# Tuning a nanobody against ribosomal protein S9

The target was 30S ribosomal protein S9 from a Micrarchaeota archaeon: MAKKPKVALARGKRKEAIARASVKSGKGRITINGRDWKVYFPDPHFQLYLQDILDIIGKKLNKVDITINVKGGGPVGQLQAVRTAIARGVVEYFGDESLEQQFDQYDKFVLTEDSRRVEPKKDRQKKARAKYQKSYR

The starting binder was a 118-residue nanobody: EVQLVESGGGLVQPGGSLRLSCAASGYTGRFLIMGWYRQAPGKGREFVAAITIAGFTKYADSVKGRFTISRDNSKNTVYLQMNSLRAEDTAVYYCAASEPGSGEFAYWGQGTQVTVSS

The site was mostly helical. It included the target's P44 to I56, a stretch with hydrophobic residues such as L48 and Y49 followed by the acidic D52 and D55, along with V76, Q80, Y106 and the loop residues D107 and F109. The nanobody met it with all three CDR loops and framework residue F47.

Every structure here, and every gain, loss or tie, was a computational estimate rather than a measurement. Numbering runs sequentially along each chain, not by an antibody scheme. Each variant was made from the template, the best design up to that point, and compared with it.

## 1. G103S

G103S was predicted to reduce affinity sharply. The binder's G103, in CDR3, had made a backbone hydrogen bond to the target's H45, but the variant could not be placed reliably on the target. Glycine can adopt backbone angles that other residues resist, and the loop may have relied on that freedom.

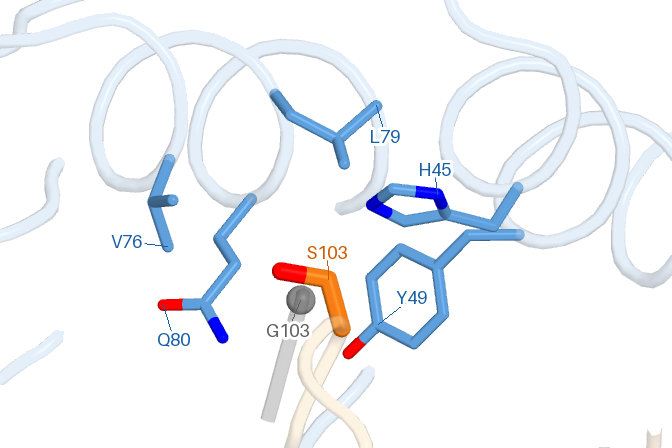
G103S near the target's H45, Y49 and V76, with the old side chain in gray, the new one in orange and target residues in blue. Throughout, dashed lines are the polar contacts of just the one model drawn; the text goes by what most predictions agree on, which may be fewer bonds.

## 2. L32F/P100I/G101F

Modeling suggested that the binder lost much of its affinity upon L32F/P100I/G101F. In the template, L32 of CDR1 lay against the target's Y49 and Y106, while in CDR3, P100 rested on the target's F109 and the G101 backbone hydrogen-bonded to its Q80. No trustworthy pose emerged. Replacing a proline and a glycine could have reshaped CDR3, but the blame could not be divided.

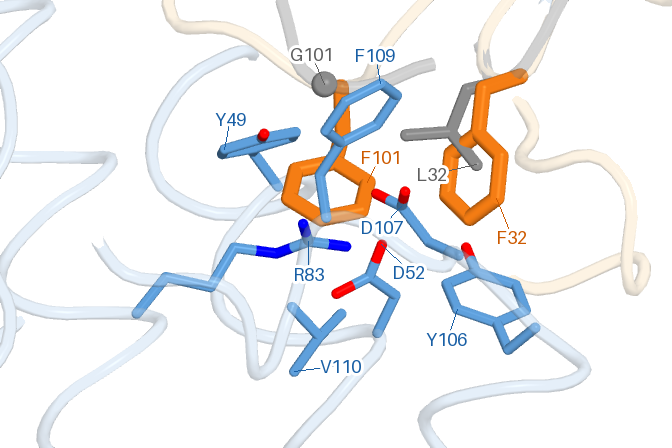
G101F and L32F near the target's Y49, R83 and Y106, with the variant laid onto the earlier design's pose.

## 3. L32N

Put simply, L32N made the modeled binder stick less tightly. Leucine had nestled against the target's Y49 and Y106, whereas asparagine only grazed Y49. A shorter, polar side chain was probably a poor partner for those aromatic rings.

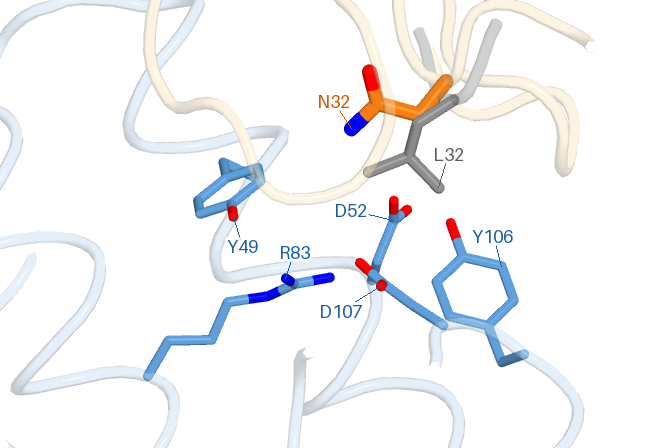
L32N beside the target's Y49 and Y106.

## 4. S102T

With S102T in place, predicted binding fell. This CDR3 serine had only brushed the target's Y49 and Q80. Threonine made a backbone hydrogen bond to Y49, but the pose shifted, and the binder's L32 left Y49 while picking up the target's D107. The new bond apparently did not pay for the rearrangement.

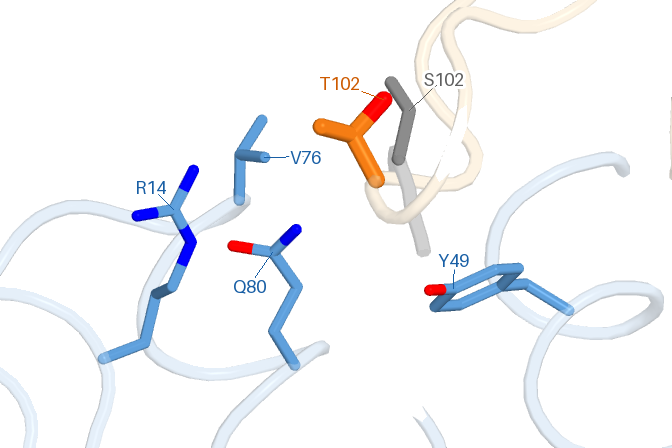
S102T near the target's Y49 and Q80, with the old binder laid onto the new pose.

## 5. S102A/F105T

S102A/F105T left the nanobody a far weaker binder in the model. It removed the hydroxyl of S102 and the CDR3 ring that had leaned on the target's H45, and the resulting pose was too uncertain to read. Losing the ring was a plausible cause, though neither mutation was tested alone.

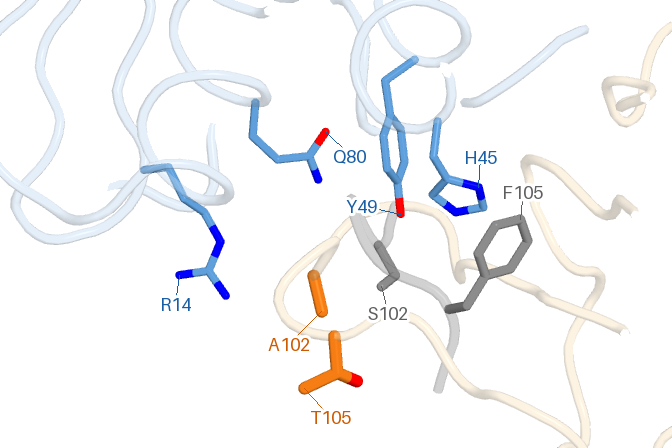
S102A and F105T near the target's H45, Y49 and Q80.

## 6. I33V/A54R/F105Y

I33V/A54R/F105Y was predicted to enhance affinity greatly. In CDR2, A54 had hardly reached the target's Y106. Arginine stretched along the target's D52, I56 and Y106 and formed a salt bridge with D55, a natural match for this acidic patch. The binder's Y105 stayed against the target's H45 and added a hydrogen bond to it.

In CDR1, the smaller V33 kept the target's H45 but lost L48 and Y49, and the binder's L32 traded Y49 for D107. All three mutations entered the template, their individual shares unresolved.

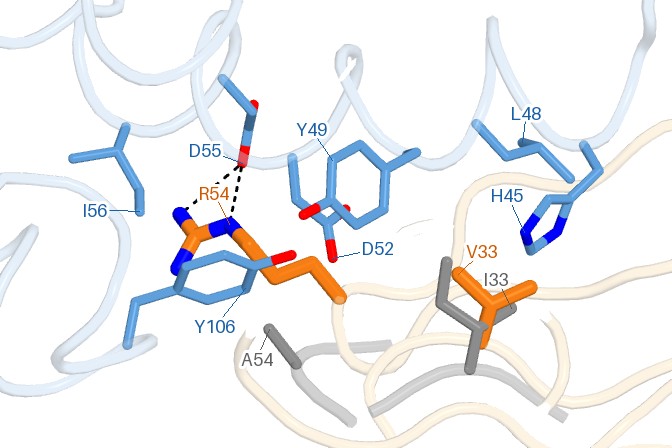
A54R and I33V with the target's H45, L48, Y49, D52, D55, I56 and Y106.

## 7. G103W

Modeling suggested that G103W cost the binder affinity. Tryptophan settled against the target's Y49 and V76, but the glycine's backbone bond to H45 disappeared. The binder's V33 moved from H45 to Y49, and its F47 and K58 lost their packing with the target's P44 and Q47, respectively. As with serine, giving up glycine seemed costly, even with new surface covered.

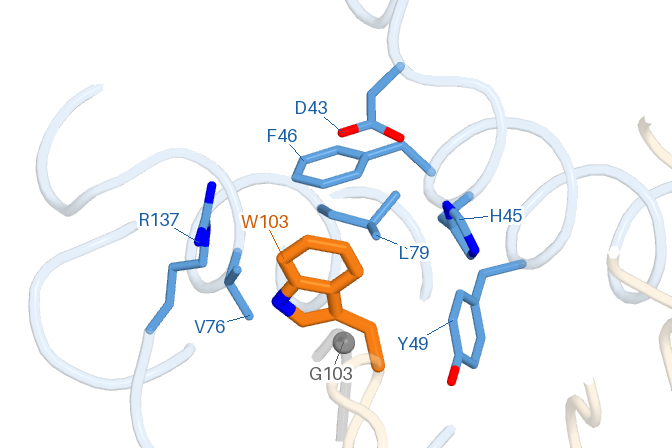
G103W among the target's H45, F46, Y49 and V76.

## 8. T52V/E104Y

T52V/E104Y made the binder stick far less tightly, according to the model, and left no dependable pose. The binder's T52, in CDR2, had touched the target's L48 and D52 and hydrogen-bonded to the latter, while E104, in CDR3, lay against the target's V76. Valine has threonine's shape without its hydroxyl and could not have kept that side-chain bond, but the bulky tyrosine may also have mattered.

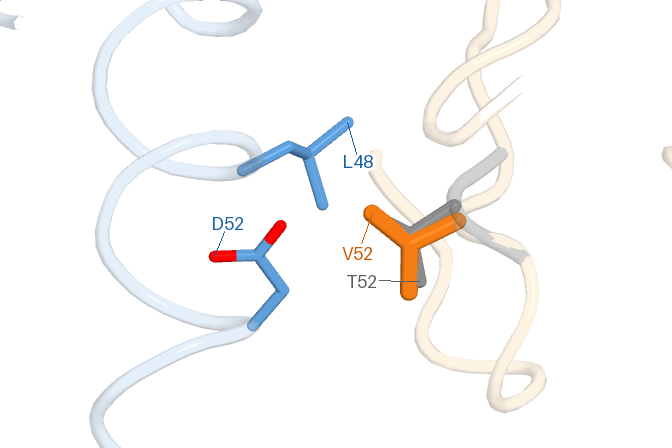
T52V beside the target's L48 and D52.

## 9. T52S

With T52S in place, computed binding rose. Serine kept the hydrogen bond to the target's D52 and the contact with L48, while no longer pressing against D52. The binder's V33 regained L48, and its P100 backbone bonded to the target's R116. Keeping the hydroxyl while shedding a methyl group may have allowed a closer fit. T52S joined the template.

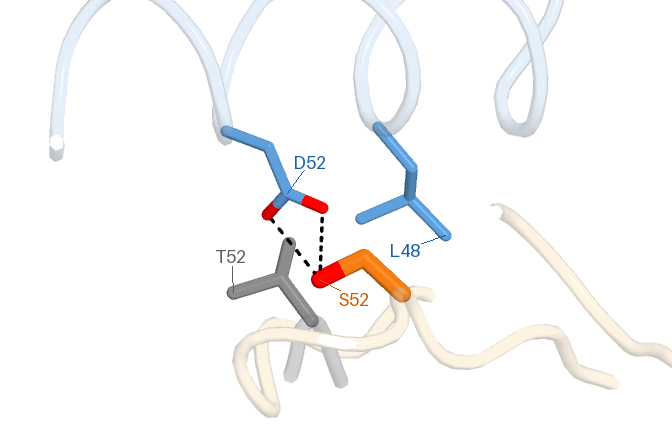
T52S with the target's L48 and D52.

## 10. R54A

R54A left the nanobody a weaker predicted binder. Alanine merely skimmed the target's D52, giving up the salt bridge to D55 and the contacts with I56 and Y106. This reversion isolated one mutation from variant 6 and showed that the arginine contributed in the model, whether through charge, reach or both.

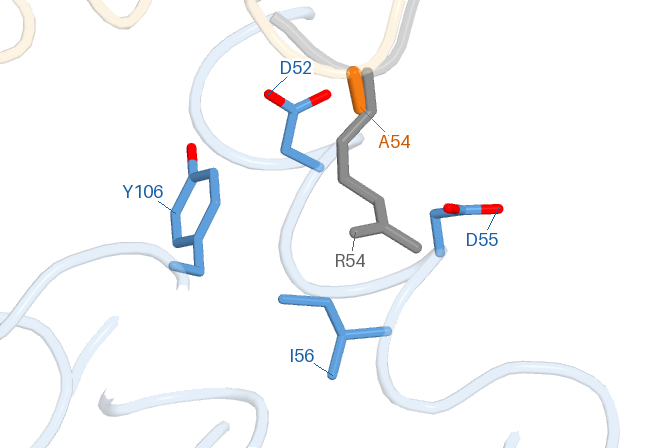
R54A facing the target's D52, D55, I56 and Y106.

## 11. I53L/E99R

I53L/E99R was predicted to enhance affinity. In CDR2, L53 stayed against the target's Y106 and added a backbone hydrogen bond to D52. In CDR3, E99 had lightly touched the target's R116, and R99 found no lasting partner.

The binder's G101 gained a backbone bond to the target's Y49. Meanwhile, its R30 and P100 lost hydrogen bonds to the target's Y106 and R116, respectively, and its K58 stopped packing against Q47. These mixed changes did not single out a cause, and both mutations were carried forward.

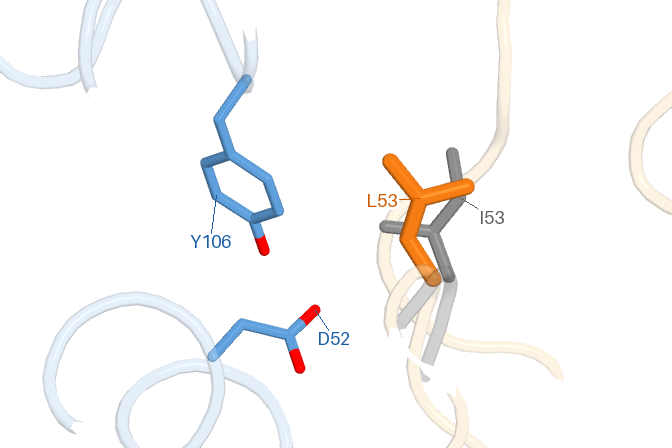
I53L next to the target's D52 and Y106.

## 12. I51V/F56L/R99H

Modeling suggested that the binder lost affinity upon I51V/F56L/R99H. In CDR2, V51 remained at the fringe of the target's L48, and L56 met the target's Q51 and D55 as phenylalanine had. H99, like arginine, made no consistent contact, and the binder's K58 even regained its packing with the target's Q47. The contacts did not explain the loss.

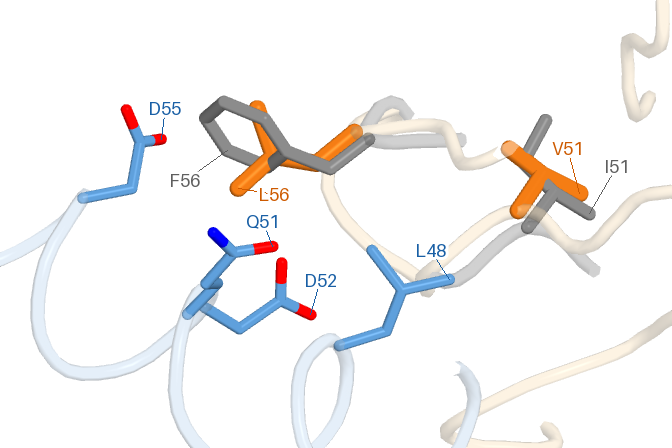
F56L and I51V near the target's L48, Q51, D52 and D55.

## 13. L32I/R54Y/Y105L

L32I/R54Y/Y105L made the modeled binder stick about as tightly as before. I32 still met the target's Y49, Y106 and D107, and L105 still covered its H45. Y54 lost the salt bridge to the target's D55 but kept the backbone bond to D52 and the packing with D52, I56 and Y106.

The binder's Y37 gained a hydrogen bond to H45, while its G101 lost the one to Y49. The tie hinted that bulk at position 54 mattered more than charge, although the other mutations could have compensated. The template stayed unchanged.

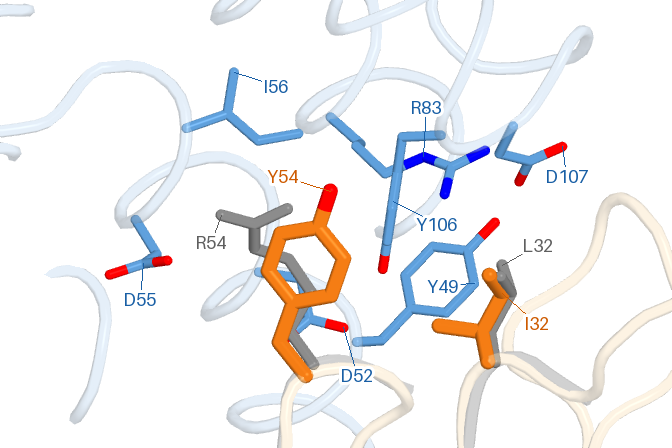
R54Y and L32I with the target's Y49, D52, D55, I56, Y106 and D107.

## 14. V33I/A106D

With V33I/A106D in place, predicted binding stayed about level. I33 touched the target's H45, L48 and Y49, just as valine did in this template. The binder's D106, in CDR3, faintly reached the target's R117, where alanine had no regular contact.

The binder's G101 exchanged its backbone bond to the target's Y49 for one to D107, G103 bonded to H45, K58 packed against Q47, and E104 left V76. These changes apparently balanced out, and neither mutation was kept.

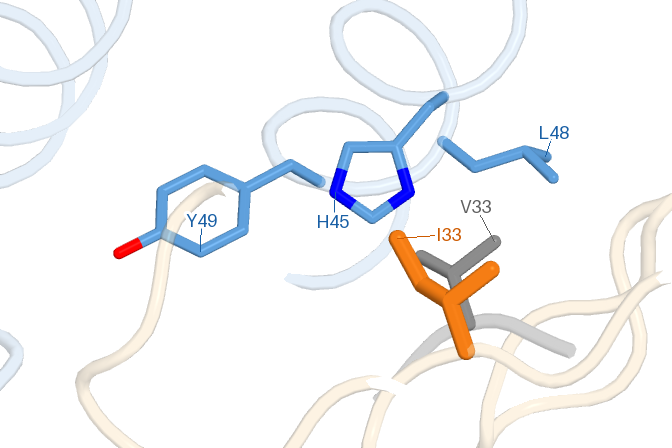
V33I against the target's H45, L48 and Y49.

## 15. Y105G

Y105G left the nanobody a weaker binder in the calculations. Tyrosine had covered the target's H45, and glycine held no stable contact. The binder's S98 picked up a hydrogen bond to H45, but its G101 lost the bond to the target's Y49 and its E104 lost V76. The ring may have supported the surrounding loop as well as touching the target.

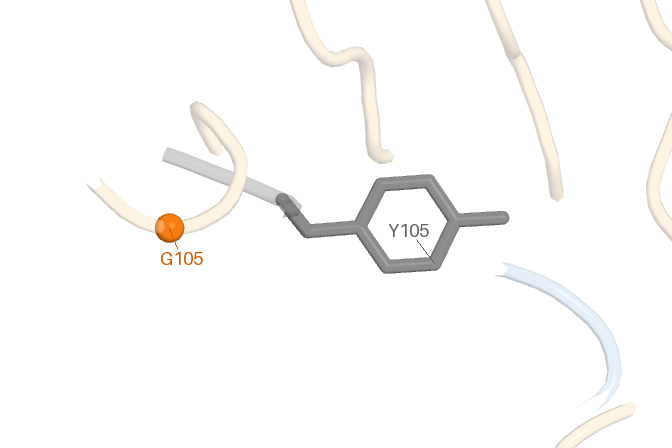
Y105G, with the old binder laid onto the new pose and no target residue close enough to be drawn.

## 16. R99H/Y105S

R99H/Y105S was predicted to reduce affinity. H99 only grazed the target's Q80, and S105 gave up H45 for a glancing contact with V76. The pose shifted, and the binder's G101 lost its backbone bonds to the target's Y49 and Q80. This fitted a need for a sizable side chain at position 105, though R99H could have contributed.

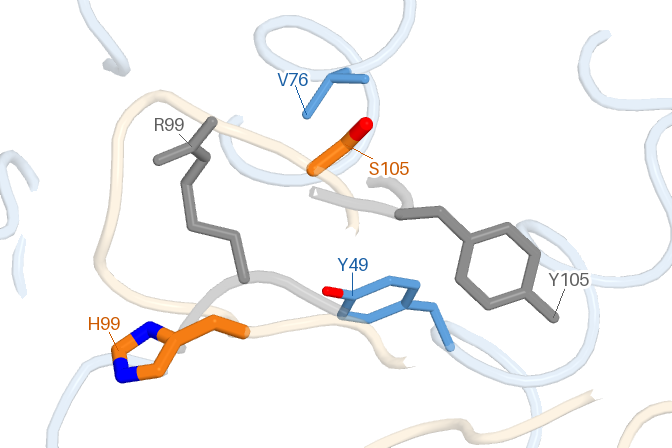
Y105S and R99H near the target's Y49 and V76, with the old binder laid onto the new pose.

## 17. F56N/G103H/Y105R

Modeling suggested that affinity dropped upon F56N/G103H/Y105R, although each new residue found partners on the target. N56 kept Q51 and hydrogen-bonded to D52 and D55. H103 lay against F46, Y49, V76 and L79, where glycine had made only light contacts. R105 stayed on H45 and formed a salt bridge with D43.

However, the binder's R54 lost its salt bridge to D55, and its G101 lost the bonds to Y49 and Q80. The new interactions seemed to displace more valuable ones.

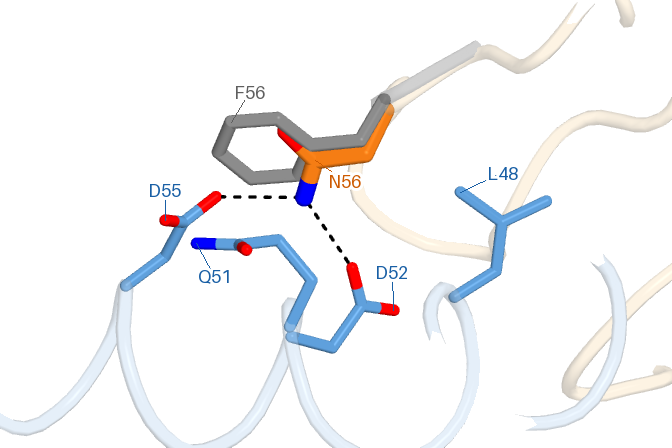
F56N with the target's L48, Q51, D52 and D55.

## What this target wants

The best design was variant 11, carrying I33V/T52S/I53L/A54R/E99R/F105Y. It had a confidently modeled interface and was predicted to bind far better than the starting nanobody.

Its sequence was: EVQLVESGGGLVQPGGSLRLSCAASGYTGRFLVMGWYRQAPGKGREFVAAISLRGFTKYADSVKGRFTISRDNSKNTVYLQMNSLRAEDTAVYYCAASRPGSGEYAYWGQGTQVTVSS

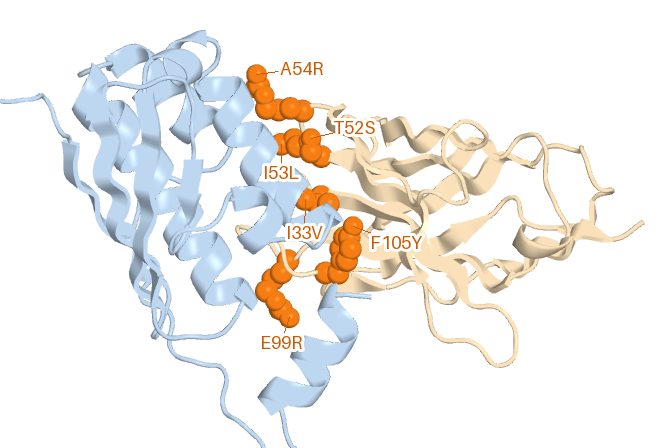
The final complex, with the target in pale blue, the binder in pale orange and side chains that differ from the start as orange spheres.

In CDR2, the predictions favored a small hydroxyl-bearing residue at binder position 52, bonded to the target's D52, with serine ahead of threonine. Position 54 needed a large side chain spanning the target's D52, I56 and Y106: arginine added a salt bridge to D55, and tyrosine was tolerated alongside other mutations. The binder's L53 and F56 completed this patch, while its F47 and K58 met the target around P44.

In CDR1, they favored aliphatic residues: leucine or isoleucine at 32 against the target's Y49 and Y106, and valine or isoleucine at 33 against its H45, L48 and Y49.

In CDR3, they favored a bulky, uncharged residue at 105, such as tyrosine or leucine, covering the target's H45. They also favored keeping G101, whose backbone bonded to the target's Y49 and Q80, along with S102 and G103.

The changes to avoid, by these predictions, were asparagine at 32, small residues at 54 or 105, and replacing the glycine at 103. Extra contacts from CDR3 brought no predicted gain when they cost the binder contacts it already had.